Design review of a helical minibinder against desulfoferrodoxin

A lone lysine stands out at this site on bacterial desulfoferrodoxin. It sits beside a glutamate on a helical stretch, in a surface otherwise made of loops that carry histidines, acidic residues and small nonpolar side chains. The binder was a 63-residue miniprotein with two helices. All structures and outcomes here were computed, with each mutation's effect inferred from a modelled complex and never measured.

Target sequence: MSNEQKFFICEHCGNIIGMIEDAGVPVVCCGKKMTELVANTTDGAQEKHVPVVEVKDNLVYVSVGNVPHPMVEEHFIMWVYLRTNQGGQRKSLTPGSEPKVVFALTEDEEVIEVFEYCNIHGLWKTVL

Starting binder sequence: SLAAVEREIEAAEAEENRLDIALHKEKKSPNPNPRVIARLRRRLIRIYARLRQLRAMQEQLAQ

In silico complex, binder last:
Amino acid sequence: MSNEQKFFICEHCGNIIGMIEDAGVPVVCCGKKMTELVANTTDGAQEKHVPVVEVKDNLVYVSVGNVPHPMVEEHFIMWVYLRTNQGGQRKSLTPGSEPKVVFALTEDEEVIEVFEYCNIHGLWKTVL
Amino acid sequence: SLAAVEREIEAAEAEENRLDIALHKEKKSPNPNPRVIARLRRRLIRIYARLRQLRAMQEQLAQ
Repeated sequence: MSNEQKFFICEHCGNIIGMIEDAGVPVVCCGKKMTELVANTTDGAQEKHVPVVEVKDNLVYVSVGNVPHPMVEEHFIMWVYLRTNQGGQRKSLTPGSEPKVVFALTEDEEVIEVFEYCNIHGLWKTVL
Repeated sequence: SLAAVEREIEAAEAEENRLDIALHKEKKSPNPNPRVIARLRRRLIRIYARLRQLRAMQEQLAQ
């Protein structure tokens, strides 16, 4: 069975969800099936959106991206999600901050992938 | 001149950000204009290509 982390958006209201347990039934919002966010498929510049991930000791340093993404009210990275063999962590970002986050791992926790969400260019990820 | 390239990068990044915002706004409008969307996408493609060239020059000049 796949343990992929999936995210969905309501194109009407903008609600975003992350699936924790997938029973195979579509999630409905505003009378319609939510749309799956598919990472790395939008028009944005790859060098600004693909997360750069460095793991040192128990810390995971994430920068978005190799070229820093804008962090203005109209165009910014909204959140970063870390997926590990033991679960996930999410940290929010706000306009005016740098497009960077740090996560901490516990023992035996290994990074699988890191996602970021841009308010304009959608979902992007790096797989480790 | 490394300084001249860096100034051009900054200007091109500002234009890229402006185009990204304009394209998003048009796509979200009640009556999106396909001609405007296509024009904005073409301009973004060109600015991406220019930024790749400028960043390569920056890297080379910084060594």

In the starting model, the binder's first helix made most of the contacts. Its Glu16 formed a salt bridge with target Lys48, and its Asn17 lay against target Pro70 and hydrogen bonded to His75. Binder Asp20 touched target His75 and His121, hydrogen bonding to the latter, while binder Ile21 rested on target Glu74 and His75, and binder His24 on target Ile120. From the second helix, Arg41 paired with target Asp43 and Tyr48 lay against target Ala45. Binder Arg55 paired with target Glu47, close to Val67 and the like charge of Lys48. Each trial made one mutation in the binder and was compared with the current lead, initially this design.

The first trial was Glu16Lys, and its predicted effect on binding was strongly unfavorable. The glutamate, on the first helix, had both leaned on target Lys48 and paired with its charge. With lysine there, the binder could not be placed on the target with confidence, so no new contacts could be read. The likely explanation was that the mutation removed an attraction and put a positive charge opposite another. The starting design remained the current lead.

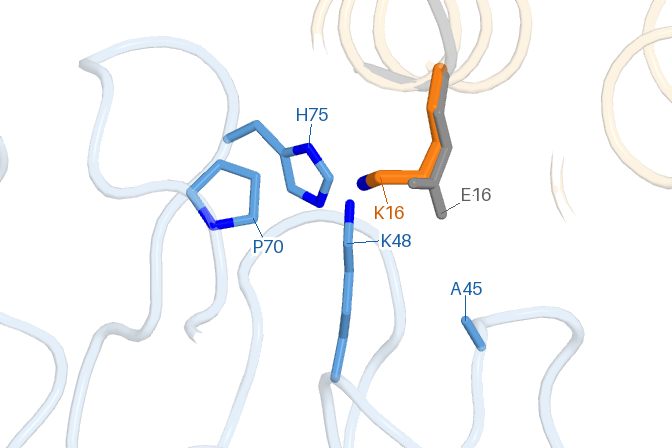
Glu16Lys, laid onto the earlier design's pose near target Ala45, Lys48, Pro70 and His75, with the old side chain in gray, the new one in orange and target residues in blue. Dashes in these pictures mark polar contacts in a single prediction; the discussion ignores those that don't recur across predictions.

With Ile21Asn, also on the first helix, binding was expected to be much poorer. Isoleucine had rested against target Glu74 and His75, and the asparagine variant gave no reliable pose. Even charged and polar residues offer surfaces that a hydrocarbon side chain can cover, such as the stem of a glutamate or the face of a histidine ring. An amide that prefers water was presumably a poor substitute for that cover, and Ile21 stayed.

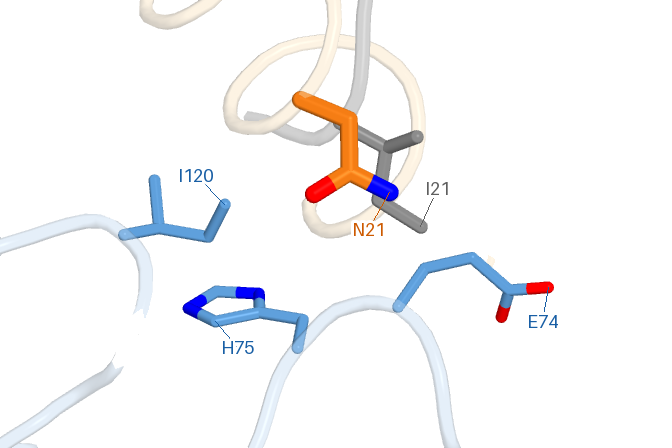
Ile21Asn on the binder, shown with target Glu74, His75 and Ile120.

As a variant of the current lead, Tyr48Glu was predicted to be a stronger binder. The tyrosine, on the second helix, had lain against target Ala45, whereas the glutamate only grazed it. The gain therefore came with less contact and no new salt bridge, and the contacts did not explain it. One possibility was that the large aromatic ring had fitted awkwardly against this loop. The mutation was carried forward.

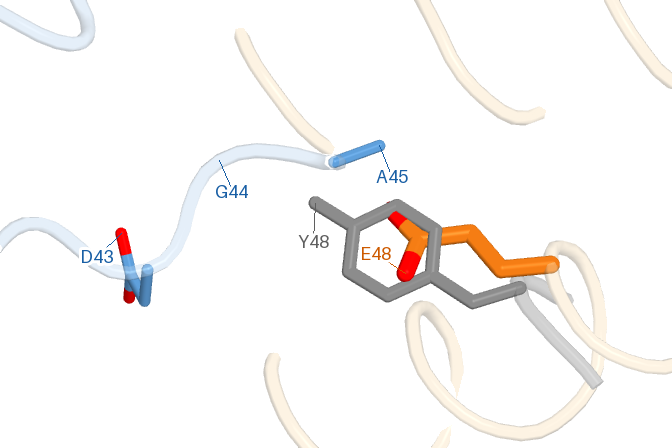
Tyr48Glu on the binder, shown with target Asp43, Gly44 and Ala45.

The next trial, His24Ile, had an unfavorable computed effect on binding. Both side chains reached from the first helix to target Ile120, so the contact survived the change. Pairing two isoleucines might have looked attractive, but greater hydrophobicity brought no benefit. The flat histidine ring may have fitted better than a branched chain, although the contacts alone could not establish that. His24 was retained.

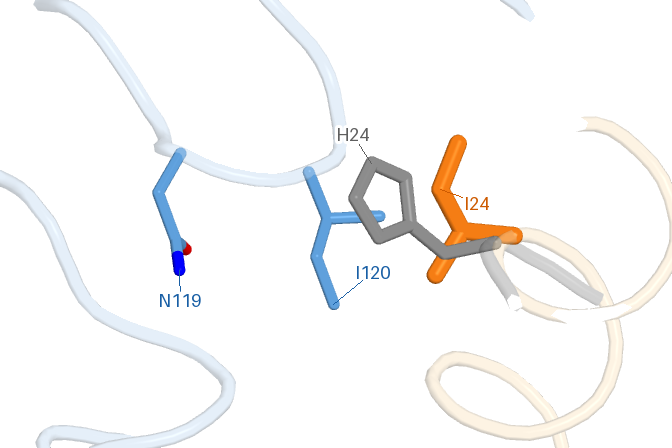
His24Ile on the binder, shown with target Asn119 and Ile120.

When Glu48Gln was made in the binder, modelled binding was comparable to that of the current lead. Glutamine kept roughly the shape of glutamate without its charge, and it brushed target Ala45 just as lightly. This suggested that the earlier gain at this position had not depended on a negative charge. The current lead kept Glu48.

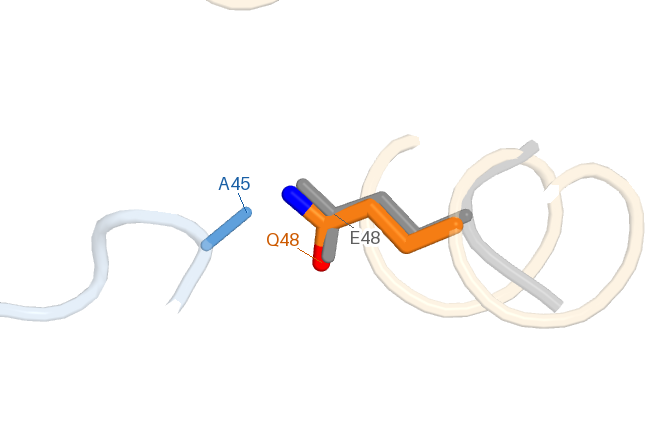
Glu48Gln on the binder, shown with target Ala45.

Arg41Gln was predicted to bind about as well as the current lead. The arginine had formed a salt bridge from the second helix to target Asp43, while the glutamine made no lasting contact with the target. The bridge thus appeared dispensable in this design, perhaps because water competes well for charged groups and offsets much of what a surface pair gains. With no improvement on offer, Arg41 stayed.

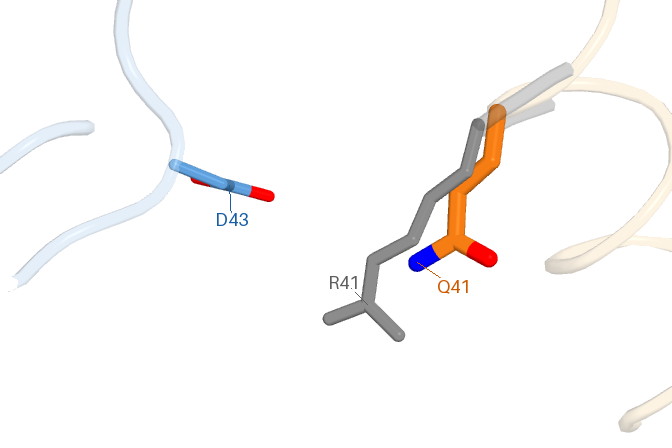
Arg41Gln on the binder, shown with target Asp43.

For Glu16Trp, the predicted effect on binding was strongly unfavorable. The glutamate's close contact and salt bridge with target Lys48 gave way to a complex with no dependable pose. Tryptophan carries no positive charge, so repulsion could not account for both substitutions tried here so far. Its bulky, rigid ring probably fitted badly where a slender polar side chain had met the lysine. Glu16 was kept.

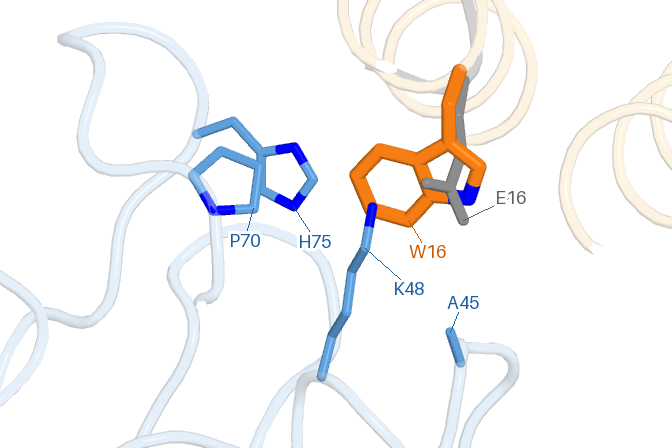
Glu16Trp on the binder, shown with target Ala45, Lys48, Pro70 and His75.

With Glu13Asp, binding was expected to be better. Glu13, about a helical turn before Glu16, had only skimmed target Val67, but the shorter aspartate formed a salt bridge with target Lys48. The surrounding charges shifted too: binder Asp20 lost a salt bridge it had been making with that lysine in the current lead, and binder Arg55 came close to the lysine again. The benefit plausibly came from a better placed carboxylate, despite those apparent costs. Asp13 joined Glu48 in the current lead.

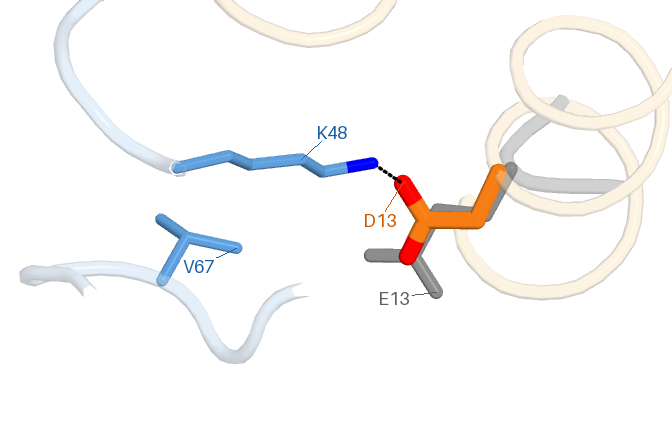
Glu13Asp on the binder, shown with target Lys48 and Val67.

The Glu16Asp variant was modelled as a weaker binder than the current lead. Aspartate preserved the salt bridge with target Lys48, and a further bridge appeared between binder Arg52 and target Glu47, so a loss of charge pairing was not the explanation. A side chain shorter by one carbon may have met the lysine at a less comfortable distance or angle. The same shortening that had helped at position 13 hurt here, and it was not adopted.

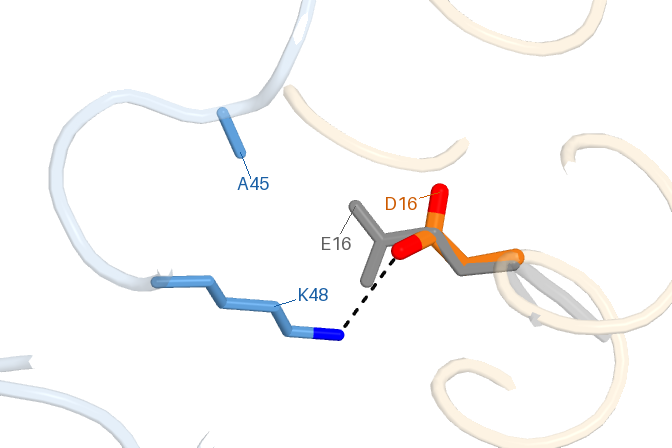
Glu16Asp on the binder, shown with target Ala45 and Lys48.

Glu48Val had essentially no predicted effect on binding. The binder's light touch on target Ala45 became an equally light one on target Glu47, and binder Arg52 again paired with Glu47. Acidic, neutral polar and small nonpolar side chains had now performed alike at this position, which suggested that removing the tyrosine had mattered more than the choice of replacement. Glu48 remained in the current lead.

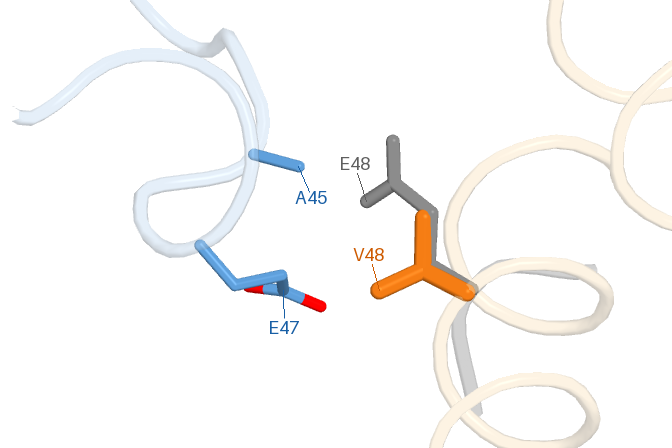
Glu48Val on the binder, shown with target Ala45 and Glu47.

When Asp20Ser was made, binding was expected to be poorer. From the first helix, the aspartate had sat against target His75 and His121 and hydrogen bonded to His121. Serine lost that bond and made only glancing contact with the two histidines and target Ile120. Its hydroxyl can form hydrogen bonds, but it was probably too short to take over from the carboxylate. Asp20 was retained.

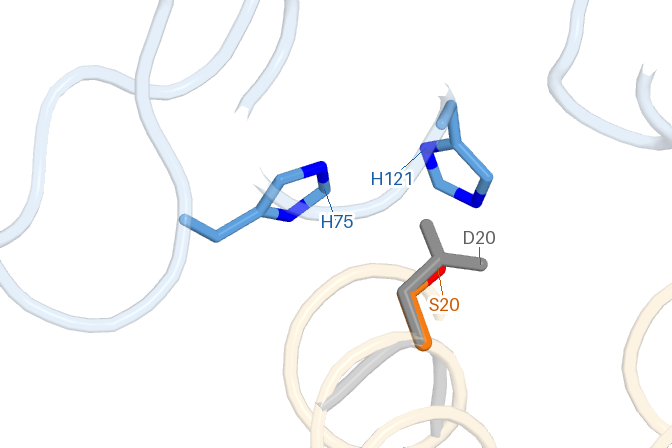
Asp20Ser on the binder, shown with target His75 and His121.

Ala12Gly was predicted to be a stronger binder than the current lead. Neither residue at this first-helix position made steady contact with the target, and glycine usually makes a helix less stable. The salt bridge from binder Arg52 to target Glu47 appeared, but it had also appeared in variants that fared no better or worse. A small adjustment of the helix was conceivable, though the contacts left the gain unexplained. Gly12 was carried forward.

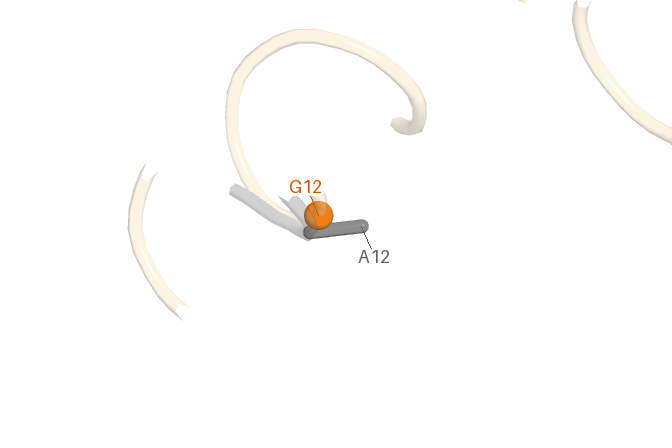
Ala12Gly on the binder, with no target residue close enough to be drawn.

The computed effect of Glu16Gln on binding was neutral. Glutamine still leaned on target Lys48 and replaced the salt bridge with a hydrogen bond. Taken with the lysine, tryptophan and aspartate results, this suggested that the position needed glutamate's length and a polar tip able to accept a hydrogen bond, more than it needed a charge. By then, however, binder Asp13 was also paired with the lysine and may have made the charge easier to spare. The current lead kept Glu16.

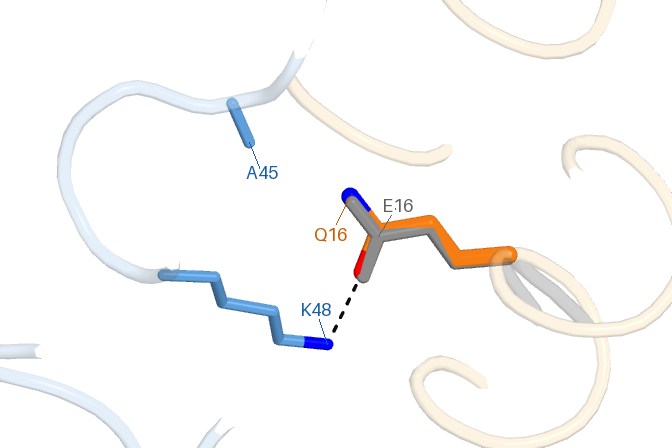
Glu16Gln on the binder, shown with target Ala45 and Lys48.

With Lys27Glu, predicted binding was comparable. The lysine, farther along the first helix, had only just reached target Asp43, and the glutamate made no persistent contact with the target. Reversing the charge probably mattered little because the side chain was scarcely engaged in this design. Lys27 stayed.

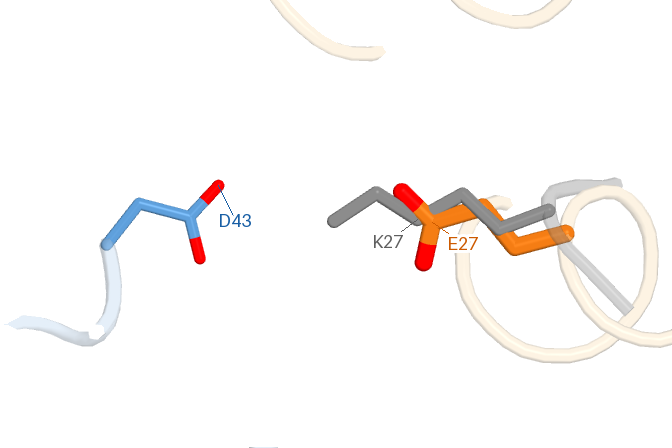
Lys27Glu on the binder, shown with target Asp43.

Leu23Glu was modelled as a stronger binder than the current lead. The leucine had grazed target Asp43 from the first helix, and the glutamate placed a like charge near it, which would ordinarily be a penalty. However, binder Arg41 now lay against Asp43 and hydrogen bonded to its backbone. The new glutamate may have helped position that arginine, making the benefit indirect. Glu23 was carried forward.

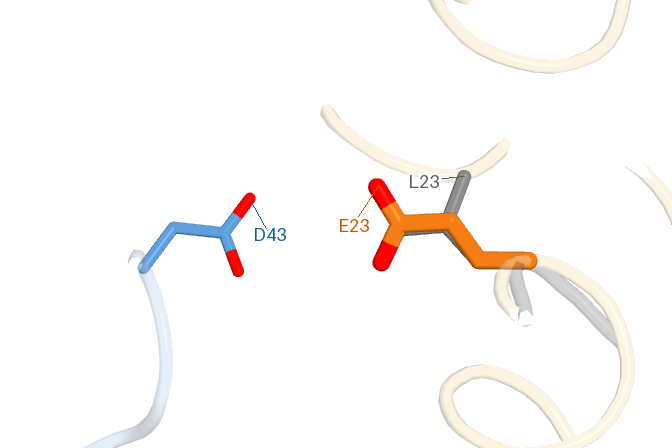
Leu23Glu on the binder, shown with target Asp43.

Ala62Leu had no appreciable predicted effect on binding. The position lay at the far end of the second helix, where neither alanine nor leucine held any steady contact with the target. The added hydrophobic bulk apparently had nothing on the target to cover, and the mutation was not kept.

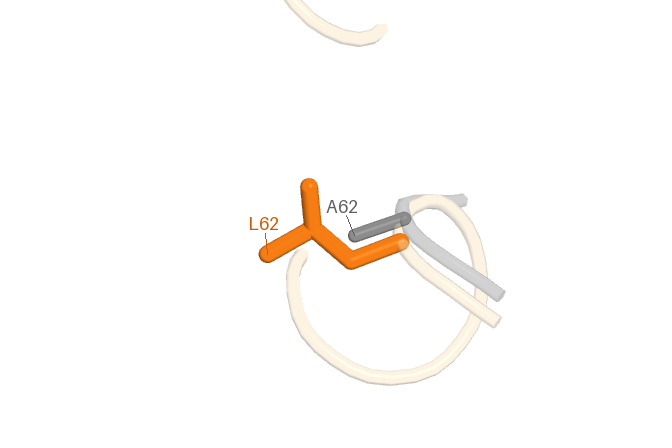
Ala62Leu on the binder, with no target residue close enough to be drawn.

The best design overall was Ala12Gly/Glu13Asp/Leu23Glu/Tyr48Glu, which was predicted to bind far better than the starting design and had a confidently modelled interface.

Final binder sequence: SLAAVEREIEAGDAEENRLDIAEHKEKKSPNPNPRVIARLRRRLIRIEARLRQLRAMQEQLAQ

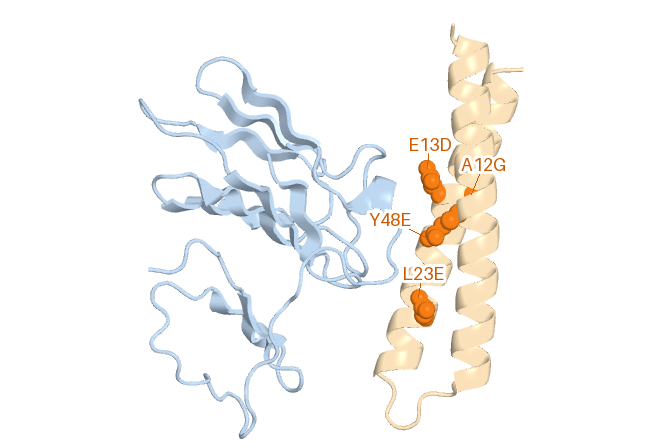
The whole final complex, with the target in pale blue, the binder in pale orange and the side chains that differ from the start as orange spheres.

In the final model, binder Asp13 and Glu16 both paired with target Lys48, and binder Asn17, Asp20, Ile21 and His24 kept their original contacts. Binder Lys27 and Arg41 formed salt bridges with target Asp43, and binder Arg52 paired with target Glu47. Binder Arg55 still lay against target Val67, near the like charge of Lys48.

Overall, the predictions favored an interface carried by the binder's first helix. Facing target Lys48, they preferred aspartate at binder position 13 and glutamate or glutamine at 16. Along the target's loops, they favored Asp20 for its hydrogen bond to His121, a nonpolar Ile21 against Glu74 and His75, and the His24 ring against Ile120. Binder Asn17 held its contacts but was never varied. Glu23 and Gly12 were favored for less certain reasons, and although binder Arg41 and Lys27 tolerated replacement, both were tested before Glu23 was present. The choices the predictions argued against were a positive, bulky or shortened side chain at binder position 16, serine at 20, asparagine at 21, isoleucine at 24 and tyrosine at 48, where glutamate, glutamine and valine served about equally well.